Pairing a strand and packing a helix against a phage lysozyme

The target is a lysozyme from an unclassified member of the Caudoviricetes, the tailed phages; the sequence shown may be one domain of it. Lysozymes cut the sugar chains of bacterial cell walls.

Target sequence: MKSGMNSEGLEVSGLDYFKQRVSDAFRIEKGSIPTARAYGSRLGELVDRNVDEDFQMSVYERILEAFEEPENDLLDGKLKTVSISTEGNKTLISVRCVFNGQDVELKGLTYE

The binder is a minibinder, a small protein of 67 residues.

Starting design: SNTLTFDAEAENELLERLKKDPEMRNFERFERYMREVFKEEGVEMSESLQTRFIKSLFRRLKRRLAQ

The predicted pose of the binder on its target:
Amino acid sequence: MKSGMNSEGLEVSGLDYFKQRVSDAFRIEKGSIPTARAYGSRLGELVDRNVDEDFQMSVYERILEAFEEPENDLLDGKLKTVSISTEGNKTLISVRCVFNGQDVELKGLTYE
Amino acid sequence: SNTLTFDAEAENELLERLKKDPEMRNFERFERYMREVFKEEGVEMSESLQTRFIKSLFRRLKRRLAQ
């Protein structure tokens, strides 16, 4: 079973570790780690952009890209649903996966 | 209220349709089909977002088909 450490130095494994791997892959900018230049996502490039339909499509495409990147180590989960909603200047993201037969939901990701 | 949703099972079903029906590999035919699906489902996407989504989806399916 895969395992790692959280920000407090405590071991995490299984579903909790998978959730951490997704969160880290979204947060860390692709190219920012010299020994793993493909790791991360291009979501950070969208900070301070206007929240419009191009932005919404960009968020969608970059989330899918992050899940497809083998260096992100997310392929042991199965991506099921990604929902991107916009309301005013806020973008709400919901991601659902299946990992080891368990439903995983990541909600409350916002951009402004 | 503009909501864009990816559904992996729906995408897989579309890929199988493209494999079985070569006419669906033509963008104009694919777009017409998808607009009817969206109309029947009553999606919460604007028409301009639907166009962007259909183009992105088509590129993605064509890539998967070539693999």
């Amino acid at each position: 079973m895969k395992s790692g450490m959280n920000s407090e130095g405590l071991e995490v494994s299984g579903l909790d570790y998978f959730k951490q791997r997704v969160s880290d892959a979204f947060r860390i900018e692709k190219g920012s780690i010299p020994t793993a230049r493909a790791y991360g996502s291009r979501l950070g490039e969208l900070v301070d952009r206007n929240v419009d339909e191009d932005f919404q499509m960009s968020v969608y495409e970059r989330i899918l890209e992050a899940f497809e990147e083998p260096e992100n180590d997310l392929l042991d989960g199965k991506l099921k649903t990604v929902s991107i909603s916009t309301e005013g200047n806020k973008t709400l993201i919901s991601v659902r996966c299946v990992f080891n037969g368990q439903d995983v939901e990541l909600k409350g990701l916002t951009y402004e | 209220s503009n909501t864009l949703t990816f559904d992996a099972e729906a995408e897989n079903e579309l890929l199988e349709r493209l494999k079985k029906d070569p006419e669906m590999r033509n963008f104009e035919r694919f777009e017409r089909y998808m607009r009817e699906v969206f109309k029947e489902e009553g999606v919460e996407m604007s028409e301009s977002l639907q166009t962007r989504f259909i183009k992105s989806l088509f590129r993605r399916l064509k890539r998967r088909l070539a693999q």

Every structure here is a prediction, and every ranking comes from a computational model that scores predicted interfaces, not from a laboratory measurement.

In the model, the starting design sits on the target in two places. Its first strand, N2 to F6, runs along the target strand from L79 to T86, joined by backbone hydrogen bonds. Side chains add to this: the binder's T3 and T5 bond to the target's S85 and S83, while its F6 lies against the target's Y60, L64 and L79. The binder's third helix crosses the target helix that holds D54, M57, Y60 and E61. There L49 and F53 supply greasy contact, and R52, R59 and R60 face the target's acidic residues. In each trial below, a mutant is compared with the running best, which at first is this design.

1. Problem: What happens with T to Y at position 3, on the binder's first strand? Solution: The mutant ranks lower, so the starting design remains the running best. T3 bonds to the target's S85; Y3 bonds to S83 instead and lies against both serines. Nearby, N2 loses its backbone bonds to the target's Q56 and T86. A likely reason is size: tyrosine is much bulkier than threonine on a strand that lies close to its partner.

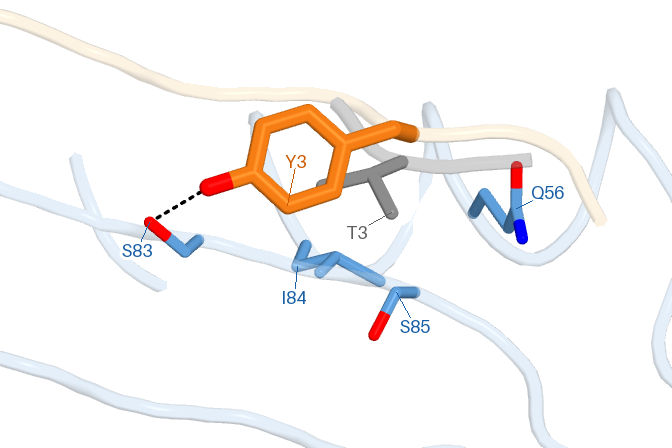
T3Y, with the old side chain in gray, the new one in orange and the target's Q56, S83, I84 and S85 in blue. Dashes in these pictures mark polar contacts in a single prediction; the text goes by what most predictions agree on, which may be fewer bonds.

2. Problem: Do D to N at position 7, at the end of the first strand, and R to A at position 29, on the second helix, help when made together? Solution: The pair ranks better and becomes the running best. D7 only grazes the target's K80, and N7 makes similarly light contact with Y60, K80 and T81. Position 29 has no lasting contact with the target before or after. The contacts don't explain the gain, and the trial can't say which mutation matters.

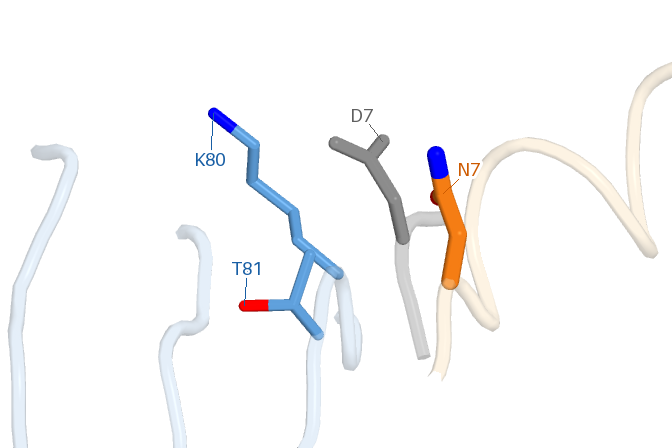
D7N beside the target's K80 and T81.

3. Problem: Can E to Q at position 11, on the binder's first helix, stand in for the original? Solution: No; it is predicted to weaken binding by a large margin, and the running best is kept. Yet Q11 still bonds to the target's Y60, as E11 does. The mutation removes a negative charge while changing the size very little, but the contacts at this position don't account for so large a drop.

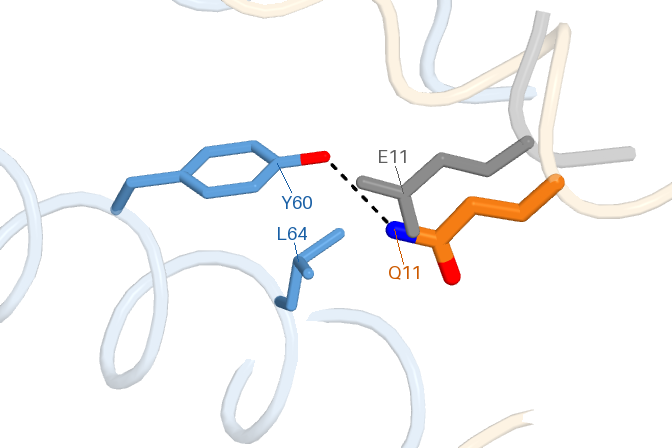
E11Q near the target's Y60 and L64.

4. Problem: Would L to T at position 49, on the third helix, suit the target better? Solution: The mutant is inferior by the score, and L49 stays. L49 lies against the target's E53 and M57. T49 gains a hydrogen bond to E53 but no longer touches M57. The probable cost is greasy contact, since threonine is smaller and more polar than leucine.

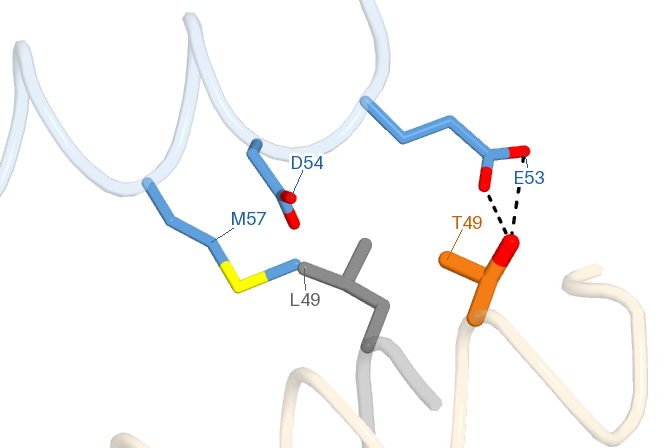
L49T with the target's E53, D54 and M57.

5. Problem: Does M to I at position 34, on the second helix, change anything from a distance? Solution: It ranks higher and is carried forward as the running best. Neither M34 nor I34 has a lasting contact with the target. The one recorded change is elsewhere, where the binder's R60 forms a salt bridge with the target's E61. Any benefit is presumably indirect, perhaps through the binder's own packing, but the contacts can't confirm that.

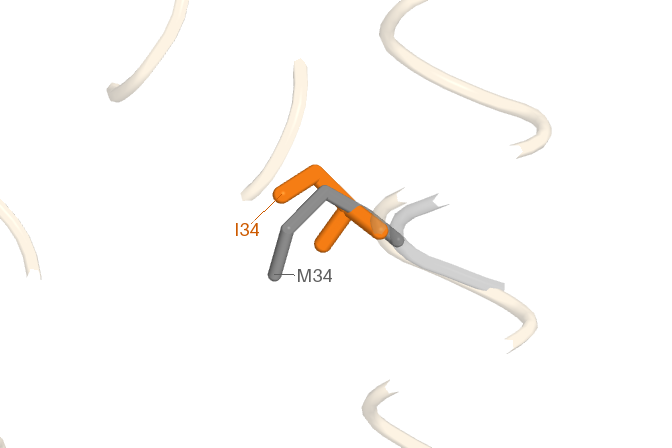
M34I, with no target residue close enough to be drawn.

6. Problem: How does E to Q at position 11 fare on this newer background? Solution: It ranks far worse, and the running best is unchanged. E11 bonds to the target's Y60 and lies against it, while the model can't place Q11 reliably. With no dependable pose, there are no new contacts to compare, so the reason stays open.

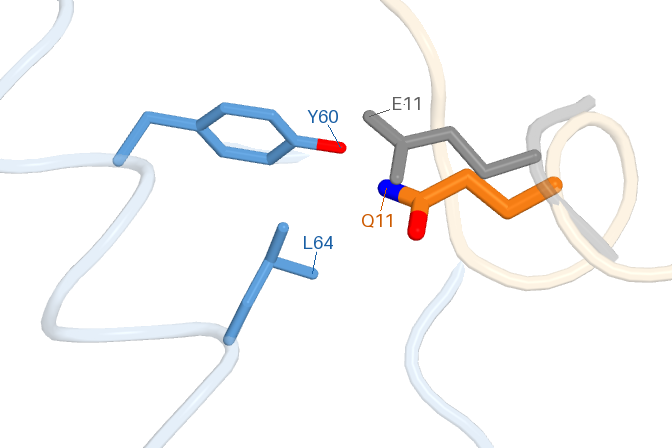
E11Q, the variant laid onto the earlier design's pose, with the target's Y60 and L64.

7. Problem: Can F to L at position 53, in the middle of the third helix, do the same job? Solution: The mutant is expected to be a much weaker binder, so F53 is retained. F53 touches the target's M57 and Y60; L53 keeps M57 and loses Y60. Leucine is greasy too, but smaller and not aromatic, which may be why it can't replace the ring beside Y60. The binder's R52 also loses its salt bridge with the target's E61.

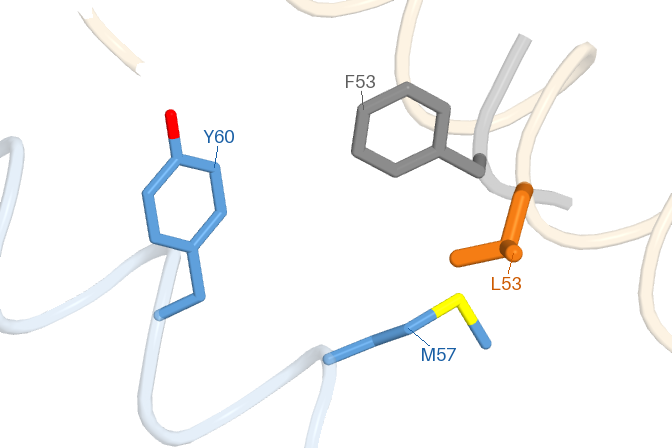
F53L beside the target's M57 and Y60.

8. Problem: Does L to T at position 49 look any different on the current running best? Solution: It ranks far lower here, and the mutation is set aside. As before, T49 bonds to the target's E53 and gives up M57. The binder's F53 also loses its contact with the target's Y60. The likely explanation is still that a hydrogen bond at the edge doesn't repay the lost greasy surface.

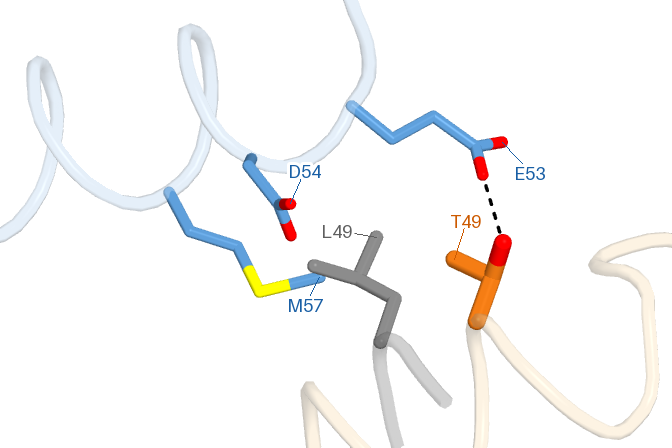
L49T on the newer background, with the target's E53, D54 and M57.

9. Problem: Is there anything to gain from K to Q at position 62, near the end of the third helix? Solution: The mutant scores about level with the running best, which therefore stays in place. Neither side chain has a lasting contact with the target, which fits the flat result. Small shifts appear elsewhere, including the loss of the salt bridge between the binder's R52 and the target's E61.

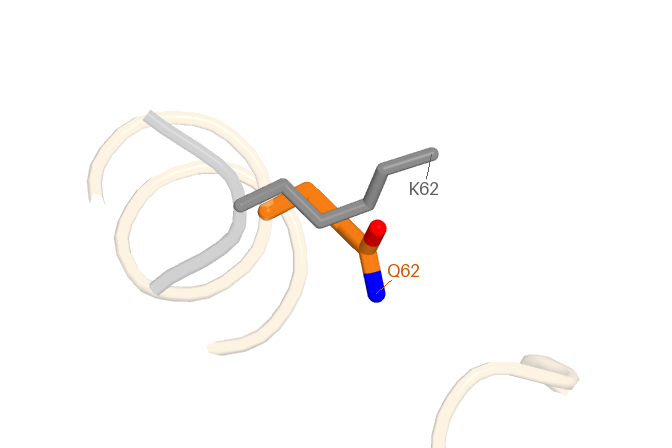
K62Q, with no target residue close enough to be drawn.

10. Problem: If position 11 keeps its charge but gets shorter, with E to D, does the design hold up? Solution: It ranks much worse, and E11 remains. D11 only brushes the target's Y60 and L64, losing the hydrogen bond and the closer contact that E11 makes with Y60. Aspartate is one carbon shorter, so it probably lacks the reach. Charge alone is evidently not enough here.

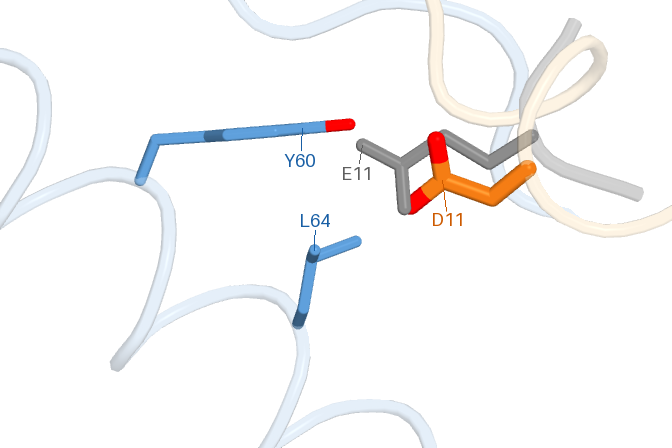
E11D near the target's Y60 and L64.

11. Problem: Will S to N at position 46, in the loop before the third helix, be tolerated? Solution: By the score the mutant is worse, and S46 stays. S46 bonds to the target's E53, whereas N46 has no lasting contact with the target. The binder's L49 also loses its contacts with E53 and M57. The larger asparagine may disturb how this end of the helix sits.

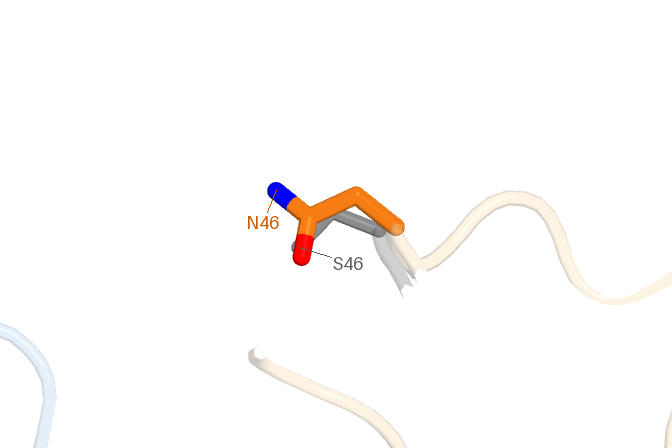
S46N, the old binder laid onto the new pose, with no target residue close enough to be drawn.

12. Problem: What do E to D at position 9, on the first helix, and S to N at position 46 do together? Solution: The double mutant is predicted to bind far more weakly, and neither mutation is kept. D9 holds on to the backbone pairing and contact with the target's K80 and adds a salt bridge with K78. N46 hardly reaches the target's E53, where S46 has a hydrogen bond. The lost bond may contribute, but the part played by D9 can't be separated out.

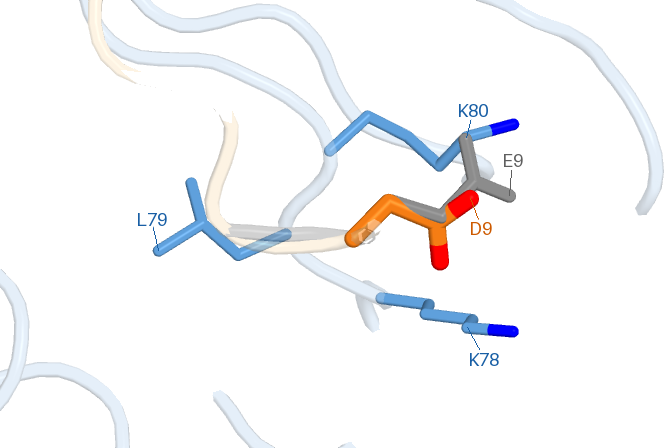
E9D with the target's K78, L79 and K80.

13. Problem: Could F to T at position 6, on the first strand, work as a more polar choice? Solution: It ranks far below the running best, which keeps F6. F6 lies against the target's Q56, M57, Y60 and I84 and pairs through its backbone with V82. The model finds no trustworthy position for T6. Threonine is small and has no ring, so it probably can't fill the space that phenylalanine occupies.

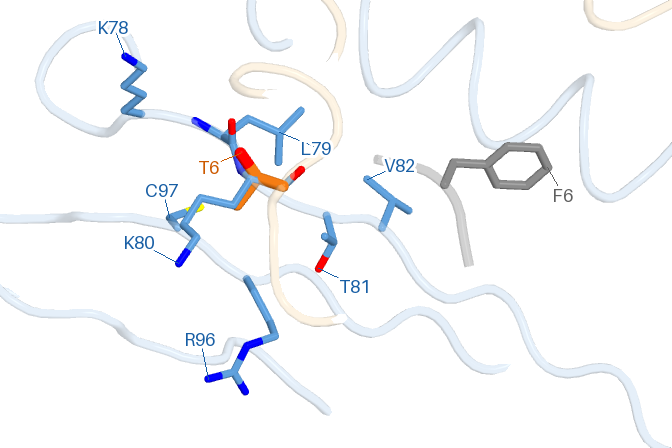
F6T, the variant laid onto the earlier design's pose, with the target's K78, L79, K80, T81, V82, R96 and C97.

14. Problem: Is R to K at position 52, on the third helix, a fair exchange of one positive charge for another? Solution: The mutant is superior by the score and becomes the running best. R52 has salt bridges with the target's D54 and E61, a hydrogen bond to S58 and contact with M57. K52 gives up E61, S58 and M57, but forms salt bridges with E53 and D54. The kept charge suits this acidic patch, though the contacts don't show why lysine does better than arginine.

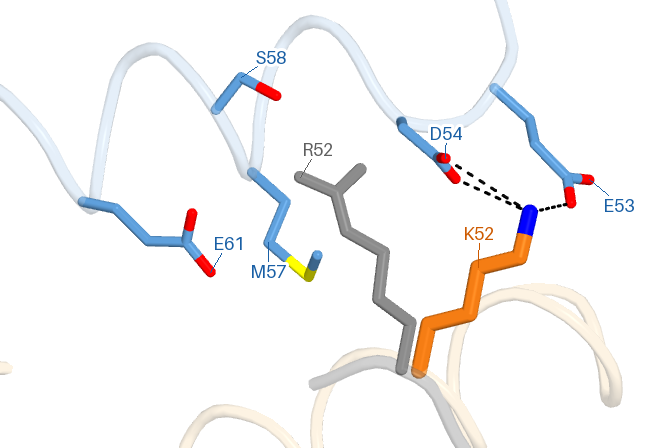
R52K with the target's E53, D54, M57, S58 and E61.

15. Problem: Do T to A at position 3 and R to Y at position 60, on the third helix, improve the design as a pair? Solution: They rank far lower, and both are dropped. A3 loses the hydrogen bond to the target's S85. The binder's new tyrosine touches the target's M57 and E61, but the salt bridge that R60 makes with E61 is gone. Losing a polar group and a positive charge could each hurt, and the trial can't divide the blame.

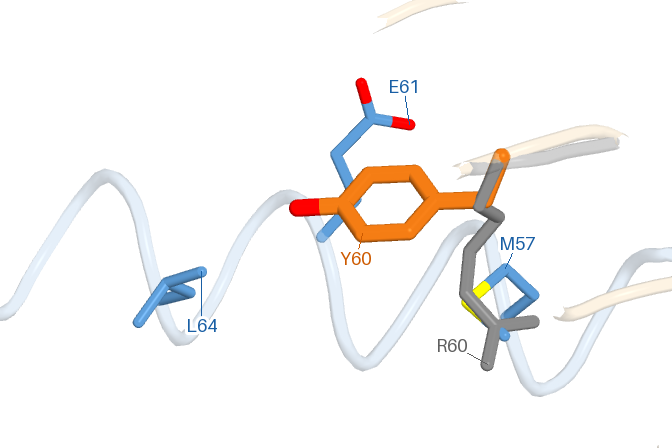
R60Y, the old binder laid onto the new pose, with the target's M57, E61 and L64.

16. Problem: How do F to M at position 6 and A to M at position 8, at the start of the first helix, behave together? Solution: The double mutant is expected to be a far weaker binder, so the running best stands. A8 touches the target's L79 and pairs through its backbone with K80, close to where F6 sits. Neither methionine can be placed with confidence. Methionine is greasy but lacks a ring, and it is much larger than alanine; either change might matter.

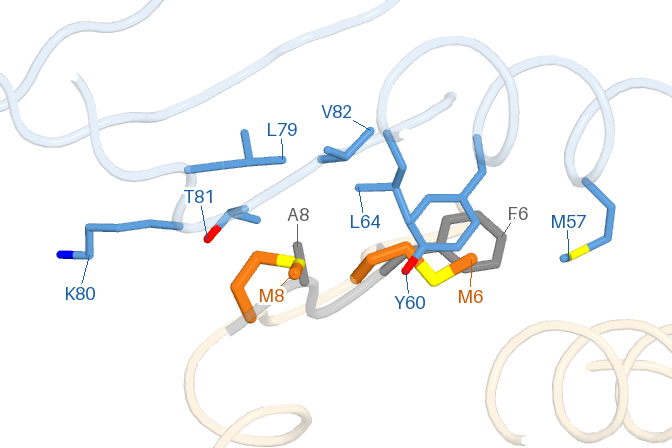
F6M and A8M with the target's M57, Y60, L64, L79, K80, T81 and V82.

17. Problem: Can T to V at position 3 and L to I at position 49 be made side by side? Solution: The pair ranks far worse, and the running best does not change. V3 still touches the target's S85 but has no hydrogen bond to it, as expected of a side chain without a hydroxyl. I49 touches the target's E53 instead of M57. Either loss may contribute, and the trial doesn't separate them.

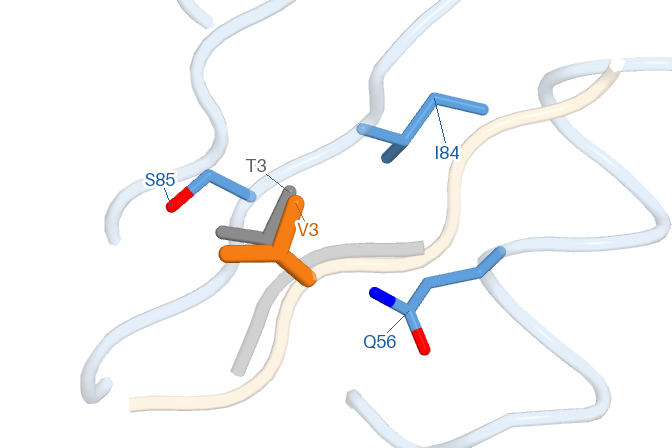
T3V with the target's Q56, I84 and S85.

The best design overall is therefore the one carrying D7N, R29A, M34I and R52K, and it ranks far better than the starting design.

Final design: SNTLTFNAEAENELLERLKKDPEMRNFEAFERYIREVFKEEGVEMSESLQTKFIKSLFRRLKRRLAQ

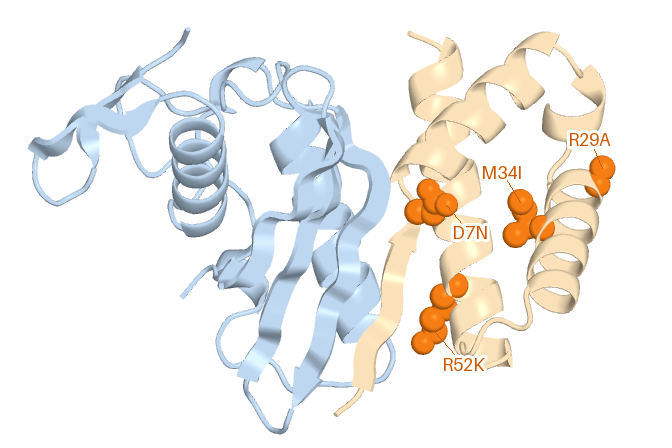
The whole final complex, with the target in pale blue, the binder in pale orange and the side chains that differ from the start as orange spheres.

What does this target want from a binder? The predictions favor a strand that pairs with the target's strand from I84 to T86 and onward to K80, backed by a helix lying across M57, Y60 and the acidic residues around them.

On the strand, position 6 favors phenylalanine. Threonine does far worse there, and methionine fails too, though only in company with A8M. Position 3 favors threonine, small and able to bond to S85. Tyrosine alone ranks lower, while alanine and valine were tried only alongside other mutations.

On the first helix, position 11 favors glutamate: neither the uncharged glutamine nor the shorter aspartate replaces it beside Y60.

On the third helix, position 49 favors leucine against M57 over threonine, with isoleucine untested by itself. Position 53 favors phenylalanine, which reaches both M57 and Y60. Position 52 needs a positive charge facing E53 and D54, and lysine outranks arginine. Arginine at position 60 looks useful opposite E61, but its one replacement came with T3A. In the loop, serine at position 46 is favored over asparagine.

The things to avoid are trimming the aromatic residues, trading greasy contact with M57 for a polar bond, and crowding the paired strand. Positions away from the target can still matter: M34I ranks higher without touching it, while K62Q makes almost no difference. The gain from D7N and R29A belongs to the pair until each is tried alone.